An arginine on a target loop stands out at this site, with a tryptophan, a glutamate and two lysines of the starting nanobody gathered around it. The target is a DUF211 domain-containing protein from a Micrarchaeota archaeon. All structures and binding effects here are computed, not measured.

Target sequence: MTTIRRLVLDVMIPLNVPSSELALKLSKLTGVDGVDLLVTEVEHRIEKAKITMEGENINLDAVRTLLDKTGASLQGVDRITCGKRVVG

Starting nanobody: QVQLQESGGGLVQSGGSLRLSCAASRNISSLFWLGWYRQAPGNQRELVASITNRGSTKYVDSVKGRFTISRDIAENTVYLQMNSLNPEDTAVYYCKGERLGRGGKLEYWGKGTQVTVSS

Here is the predicted structure of the unmutated complex.
Amino acid sequence: MTTIRRLVLDVMIPLNVPSSELALKLSKLTGVDGVDLLVTEVEHRIEKAKITMEGENINLDAVRTLLDKTGASLQGVDRITCGKRVVG
Amino acid sequence: QVQLQESGGGLVQSGGSLRLSCAASRNISSLFWLGWYRQAPGNQRELVASITNRGSTKYVDSVKGRFTISRDIAENTVYLQMNSLNPEDTAVYYCKGERLGRGGKLEYWGKGTQVTVSS
Repeated sequence: MTTIRRLVLDVMIPLNVPSSELALKLSKLTGVDGVDLLVTEVEHRIEKAKITMEGENINLDAVRTLLDKTGASLQGVDRITCGKRVVG
Repeated sequence: QVQLQESGGGLVQSGGSLRLSCAASRNISSLFWLGWYRQAPGNQRELVASITNRGSTKYVDSVKGRFTISRDIAENTVYLQMNSLNPEDTAVYYCKGERLGRGGKLEYWGKGTQVTVSS
């Protein structure tokens, strides 16, 4: 079964939302094995982050919903890896 | 887009109270930050109180204990309860909202509502 195995996302996060809390919530989504969140910039009341997610079956719609729920904004998807193994 | 409209301003005697409302045209929970500003003639616009989408509030020292910011998500409205008003509170009060969009942070301002406190 072909599934999403890795995502690399560019995200903006309100500063009042702890980035550790967001990373933990994303890691608890069904089909996600791990999350790495790197804060790349801090601006007035917002953070920019690169989020790498790996797992056996990542649901991008669930990711978008969680981001929207926290007030975060998906700015772009830099990488999507699909299939039975991670390539690249 | 989000449109913000203030109401509730007017003339009030010193020691009195007013409740300002800021109605949003869309779901206010998408605004991660809302604030009330005020501007008296000849002065810079200053932040008075703010509330986040998680409910955390902040106030400038001059209004602490007298002003309370709150929100009603069902009504898409943010309130500023102003008690123990004095003439120095006289100003145009503006509502500001902030959200994150595809191109970064988006800011929205209301038109303002006049508050006049007579001695």

Numbering runs sequentially along each chain, with no antibody scheme, so that arginine is target Arg45. In the binder's CDR1, Trp33 lies against it, while Phe32 rests on target Pro14 and Ile46. CDR2 reaches target Asn16, Glu21 and Thr70. CDR3 forms a salt bridge to Arg45 through Glu98 and extends to target Met12, Ser73 and Gln75. Every mutation is made in the current lead, initially this nanobody.

Against the current lead, the Leu100 to Phe variant loses heavily on predicted affinity. Leucine nestles among target Met12, Ile13, Pro14 and Ile46, whereas phenylalanine yields no reliable pose. Both are hydrophobic, so the ring's size or shape is the likely problem.

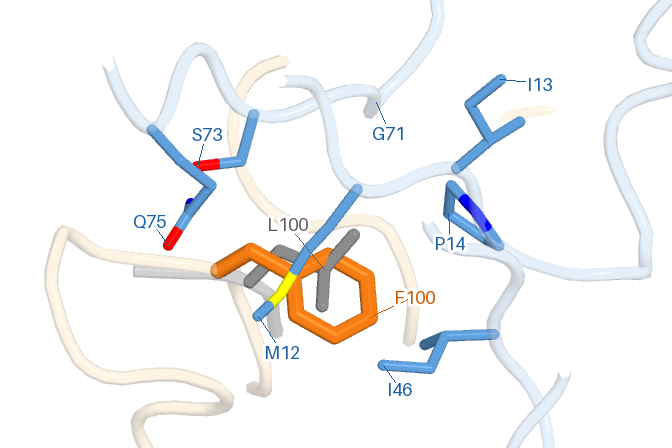
Leu100 to Phe, with the old side chain gray, the new one orange, and target residues including Met12, Pro14 and Ile46 blue. Dashes in these pictures mark polar contacts in a single prediction; the discussion ignores those that don't recur across predictions.

With Arg54 changed to Tyr, predicted affinity falls. Arginine touches target Val17 and pairs with Glu21, a salt bridge that neutral tyrosine cannot make. That may be the cost, though the variant cannot be placed with confidence.

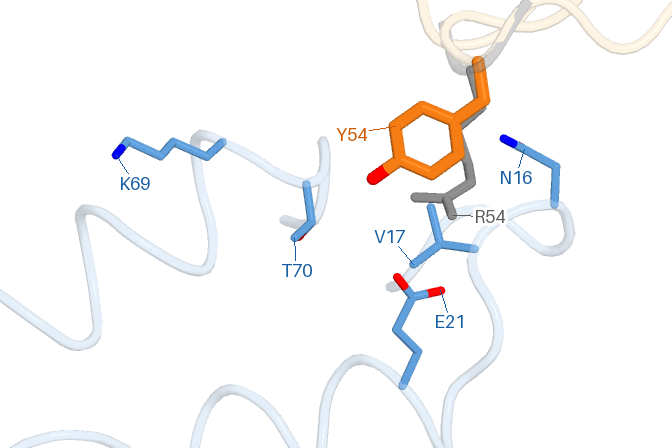
Arg54 to Tyr, near target Asn16, Val17 and Glu21.

Combining Arg54 to Lys with Leu100 to Phe greatly weakens modelled binding. No dependable complex emerges. Lysine keeps the positive charge, and Phe100 was already damaging alone, so this says little about lysine.

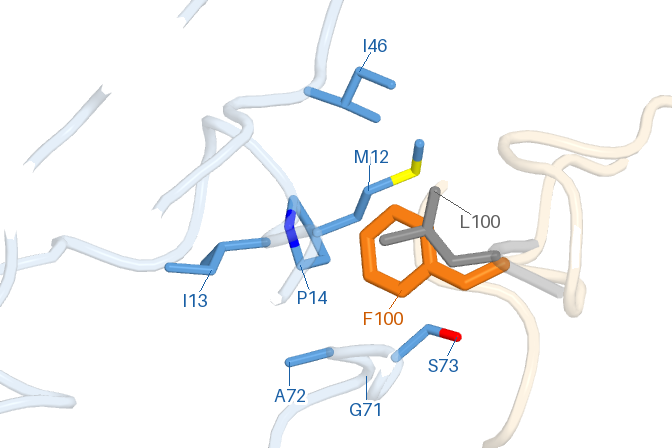
Leu100 to Phe, overlaid on the earlier pose beside target Met12, Pro14 and Ile46.

Judged against the current lead, Thr52 to Trp with Asn53 to His improves predicted binding. Trp52 keeps threonine's contact with target Asn16 and also reaches Arg45, whose flat, charged end suits an aromatic neighbour. His53 retains hydrogen bonds to target Asn16 and the Thr70 backbone while adding contact with Pro14. Elsewhere, binder Leu100 trades target Ile13 for Ser73, and binder Gly104 gains a backbone hydrogen bond to target Gln75. This comparison cannot divide the credit, and both mutations carry forward.

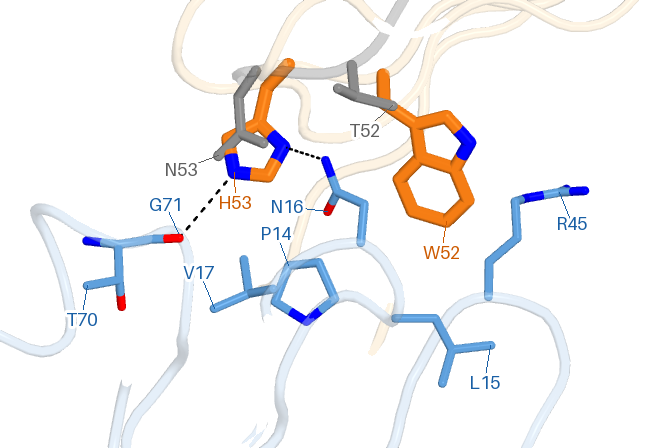
Thr52 to Trp and Asn53 to His, with target Pro14, Asn16, Arg45 and Thr70.

The Trp52 to Asp variant loses badly on computed affinity. Aspartate might look like a partner for target Arg45, but it removes the broad ring spanning that residue and Asn16, and no convincing pose remains. Surface coverage seems to matter more here than charge.

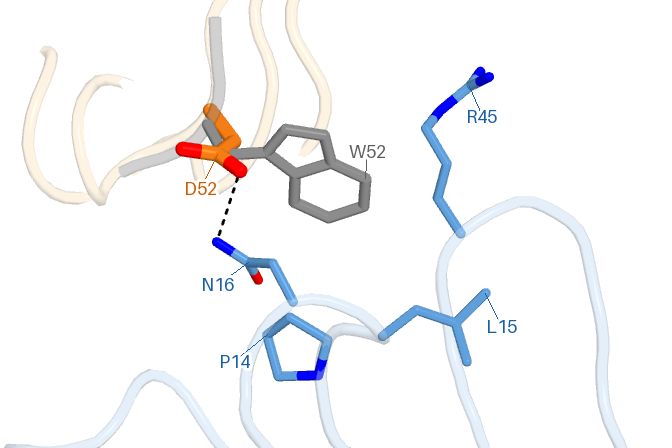
Trp52 to Asp, beside target Asn16 and Arg45.

With Trp33 changed to Tyr, predicted affinity drops. Either ring lies against target Arg45, so the contacts alone don't explain it. The larger indole may simply cover the arginine better.

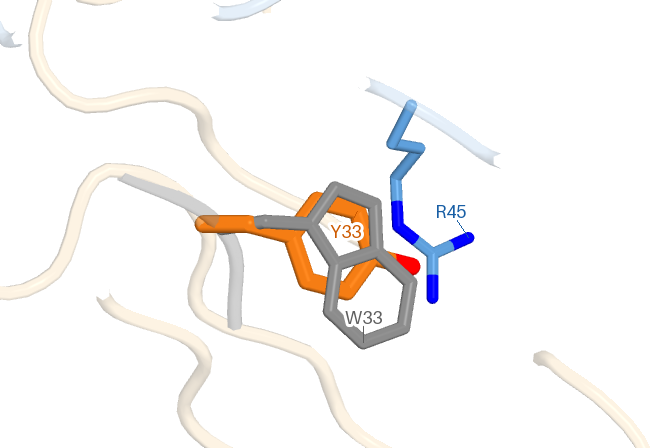
Trp33 to Tyr, next to target Arg45.

Phe32 to Tyr together with Arg54 to Gln sharply weakens modelled binding. One adds a hydroxyl by the target's nonpolar Pro14 and Ile46, and the other removes the charge paired with Glu21. Either could hurt, and there is no trustworthy pose to inspect.

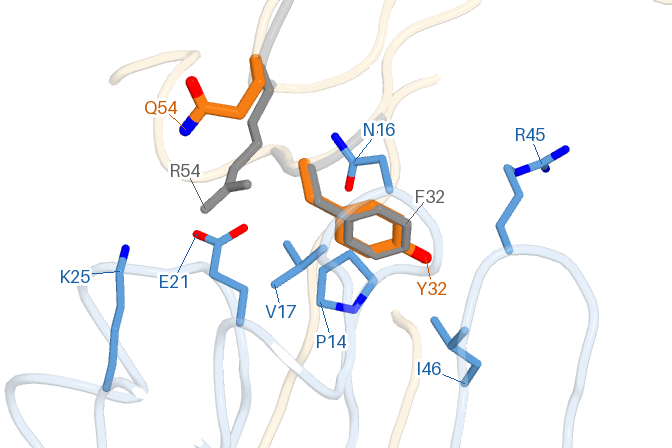
Phe32 to Tyr and Arg54 to Gln, overlaid on the earlier pose with target Pro14, Glu21 and Ile46.

Compared with the current lead, Phe32 to Ser plus Arg102 to Lys gives much poorer predicted binding. The variant's placement is uncertain. Arg102 only grazes target Gln75, so losing the ring against target Pro14 and Ile46 is the likelier cause, although the pair doesn't isolate it.

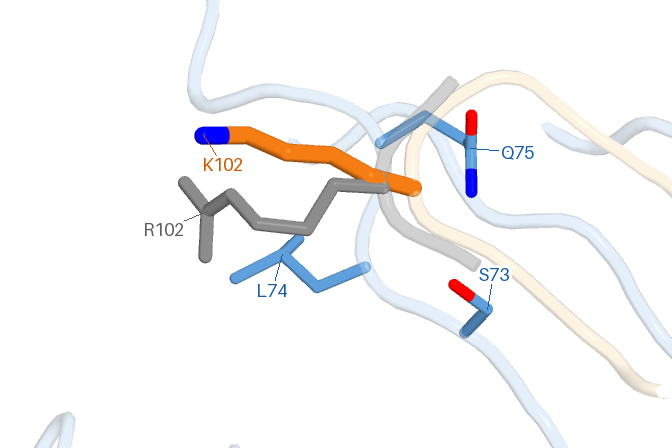
Arg102 to Lys, overlaid on the earlier pose near target Ser73, Leu74 and Gln75.

The Gly103 to Leu variant loses by a wide margin on predicted affinity. Glycine makes only glancing contact with target Gln75, yet replacing it leaves no reliable pose. CDR3 may need glycine's backbone freedom here, or lack room for a side chain.

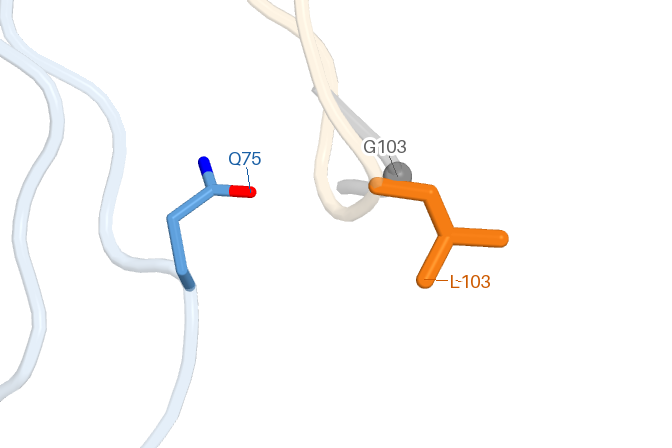
Gly103 to Leu, beside target Gln75.

With Phe32 changed to Asp, computed affinity plunges. The ring's contacts with target Pro14 and Ile46 give way to an uncertain complex, plausibly because burying a carboxylate against nonpolar groups is expensive.

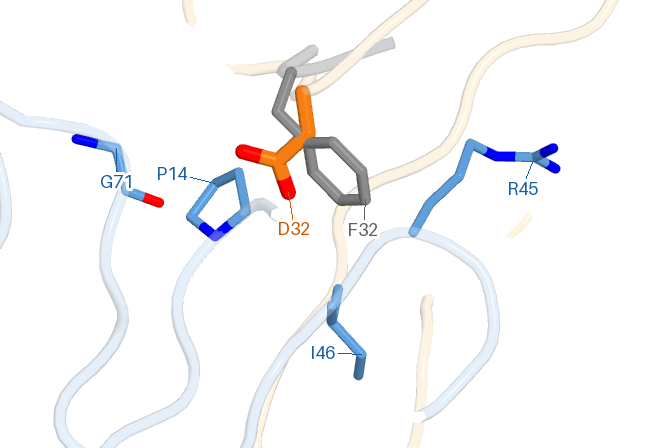
Phe32 to Asp, overlaid on the earlier pose with target Pro14, Arg45 and Ile46.

Phe32 to Gln severely weakens predicted binding. Again no pose is convincing. Glutamine is neutral, so charge cannot be the whole story, and the target's Pro14 and Ile46 patch appears to prefer phenylalanine's nonpolar ring.

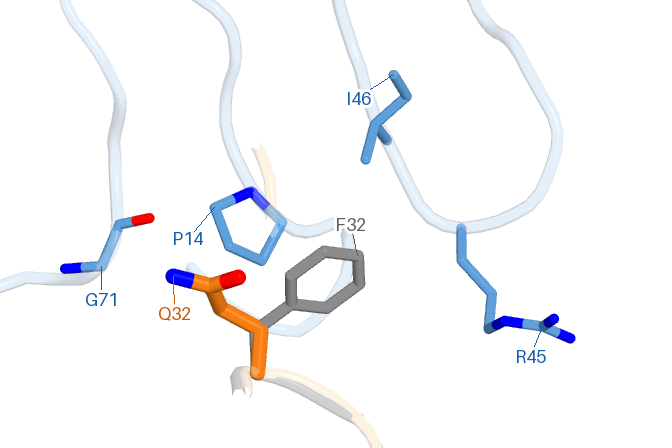
Phe32 to Gln, overlaid on the earlier pose with target Pro14, Arg45 and Ile46.

Relative to the current lead, Trp33 to Ala with Gly103 to Leu gives greatly diminished modelled binding. Alanine strips away a ring that covers target Arg45, and the complex is poorly defined. Leu103 did as much alone, however, so alanine's share is unknown.

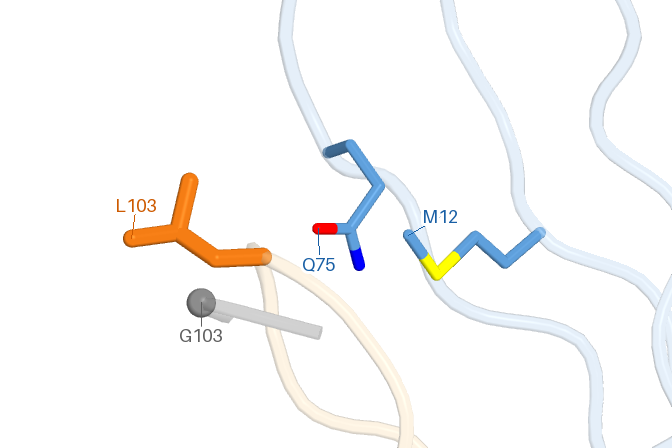
Gly103 to Leu, overlaid on the earlier pose near target Met12 and Gln75.

The Lys105 to Val variant wins on predicted affinity. Lysine hydrogen bonds to the backbone of target His44 but puts a positive charge near Arg45. Valine removes that likely repulsion and leans on target Ile46. Binder Phe32 and Glu98 now both press against Arg45, and Glu98 gains a hydrogen bond to His44. These gains apparently outweigh two lost contacts, binder Leu100 with target Ile46 and binder Gly104 with target Gln75. Val105 joins the current lead.

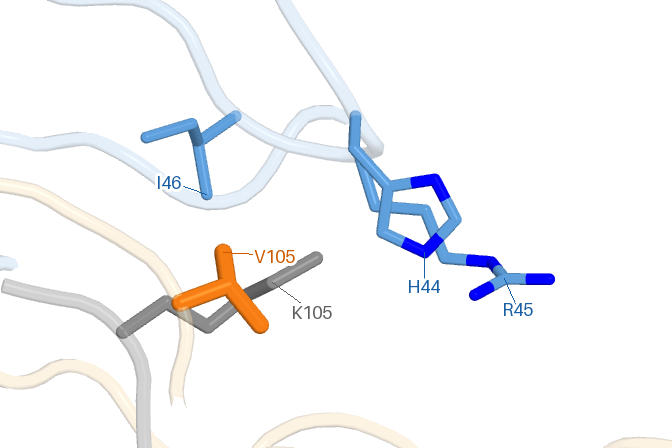
Lys105 to Val, with target His44, Arg45 and Ile46.

With Leu100 changed to Ile, predicted affinity rises. Both isomers touch target Met12, Pro14 and Ser73, but isoleucine gives up Ala72 and recovers Ile46. Branching closer to the backbone seems to fit this largely hydrophobic patch better without adding bulk. Ile100 is kept.

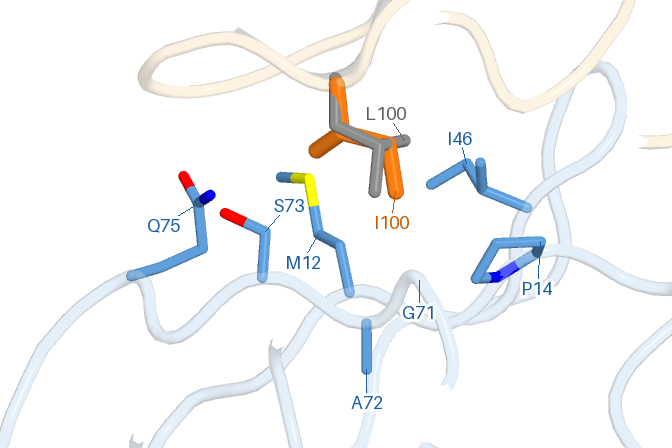
Leu100 to Ile, among target Met12, Pro14, Ile46 and Ser73.

Arg54 to Trp greatly weakens computed binding. Tryptophan settles against target Lys69, Thr70 and Gly71 and hydrogen bonds to the Thr70 backbone, but the Glu21 salt bridge is gone. Binder His53 also loses its hold on target Pro14 and Thr70. The new contacts seem poor compensation for those they displace.

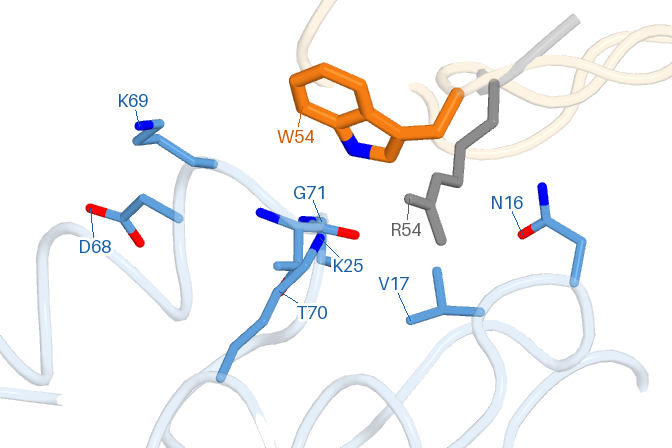
Arg54 to Trp, near target Lys69, Thr70 and Gly71.

Judged against the current lead, Ile100 to Leu plus Gly101 to Lys gives far poorer predicted binding. Leucine loses target Ile46, while Lys101 lacks glycine's backbone hydrogen bond to target Gln75 and only brushes that residue and Met12. Both changes may contribute.

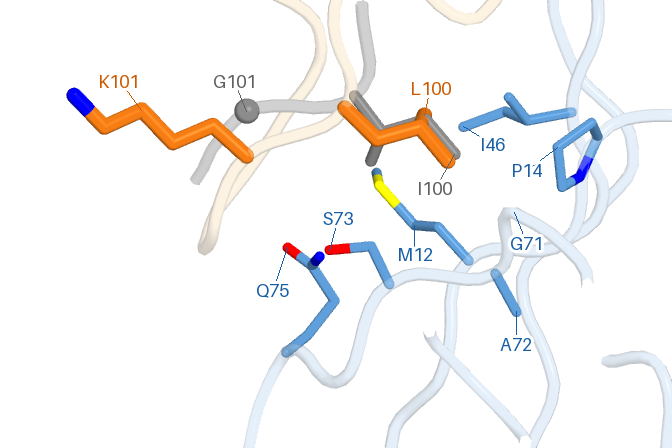
Ile100 to Leu and Gly101 to Lys, with target Met12, Ile46 and Gln75.

The variant pairing His53 to Phe with Ile100 to Leu loses heavily on modelled affinity. Phenylalanine has no ring nitrogen to hydrogen bond with the target's Thr70 backbone, and it touches Gly71 instead of Pro14. Leucine again lets go of target Ile46. A new backbone hydrogen bond from binder Gly103 to target Lys48 doesn't rescue the pair, and Phe53's own cost remains unclear.

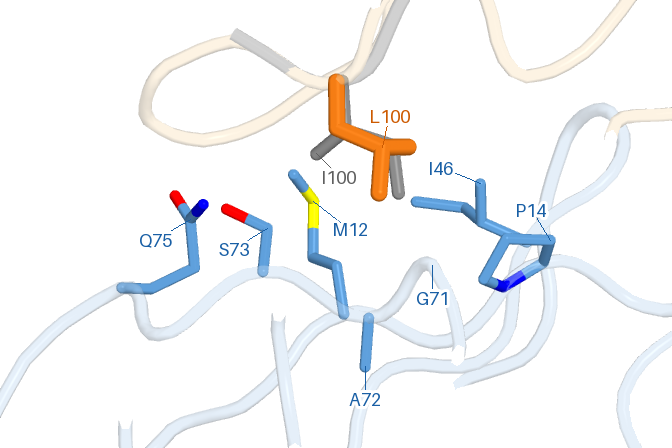
Ile100 to Leu, among target Met12, Pro14, Ile46 and Ser73.

With Phe32 to Leu and Gly101 to Lys introduced, predicted affinity falls steeply. The pair replaces a ring touching target Pro14, Arg45 and Ile46 and a glycine bonded to Gln75, leaving no credible pose. Whether Leu32 alone would be tolerated is unresolved.

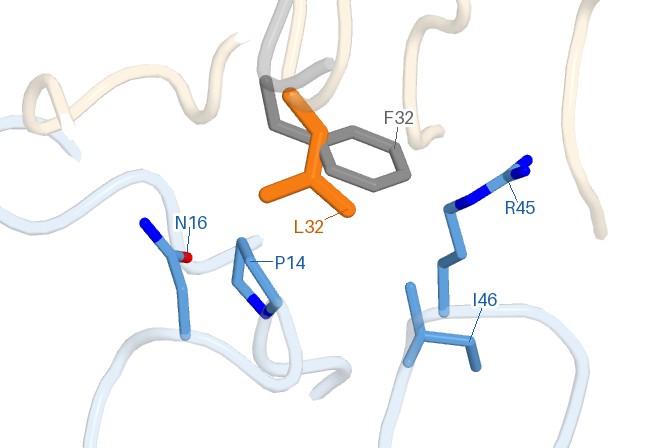
Phe32 to Leu, overlaid on the earlier pose with target Pro14, Arg45 and Ile46.

Trp52 to Thr sharply weakens predicted binding. Restoring the original residue removes the ring across target Asn16 and Arg45, and the binder can no longer be placed reliably. Because His53 stays, this shows that Trp52 matters in its own right in the current lead.

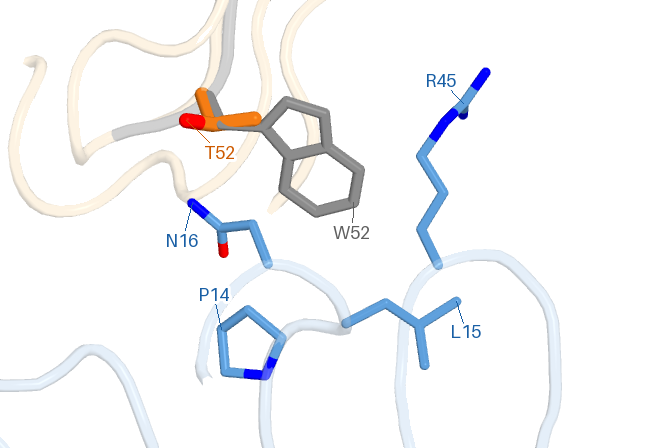
Trp52 to Thr, overlaid on the earlier pose beside target Asn16 and Arg45.

The best design overall carries Thr52 to Trp, Asn53 to His, Leu100 to Ile and Lys105 to Val. It is predicted to bind far better than the start, with moderate confidence in the modelled interface.

Final nanobody: QVQLQESGGGLVQSGGSLRLSCAASRNISSLFWLGWYRQAPGNQRELVASIWHRGSTKYVDSVKGRFTISRDIAENTVYLQMNSLNPEDTAVYYCKGERIGRGGVLEYWGKGTQVTVSS

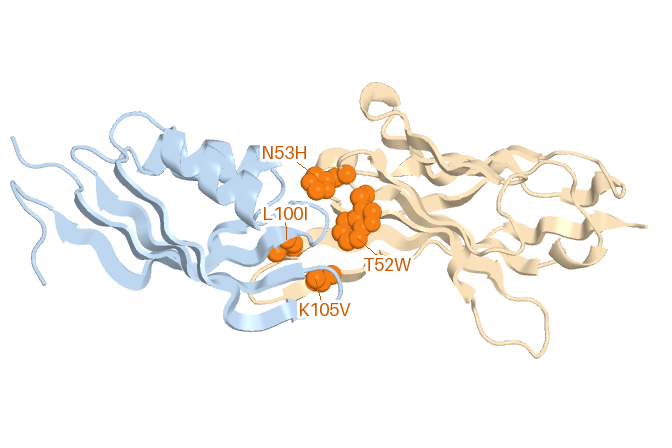
The final complex, with the target pale blue, the binder pale orange and the mutated side chains as orange spheres.

For this target, the predictions favor surrounding Arg45 with aromatic rings and one acidic partner, here binder Phe32, Trp33, Trp52 and Glu98. They favor branched aliphatic side chains nearby: Ile100 on the target's Met12, Pro14 and Ile46 patch, and Val105 against Ile46. In CDR2, the favored design uses His53, a ring that can hydrogen bond to target Thr70, and positively charged Arg54 opposite target Glu21. Glycine is preferred at binder position 103 and probably 101, where the backbone bonds to target Gln75.

On the same predictions, the things to avoid in the binder are polar replacements for Phe32, smaller residues in place of Trp33 or Trp52, aromatics at 54 or 100, bulk at 103, and a positive charge at 105 beside the target's Arg45.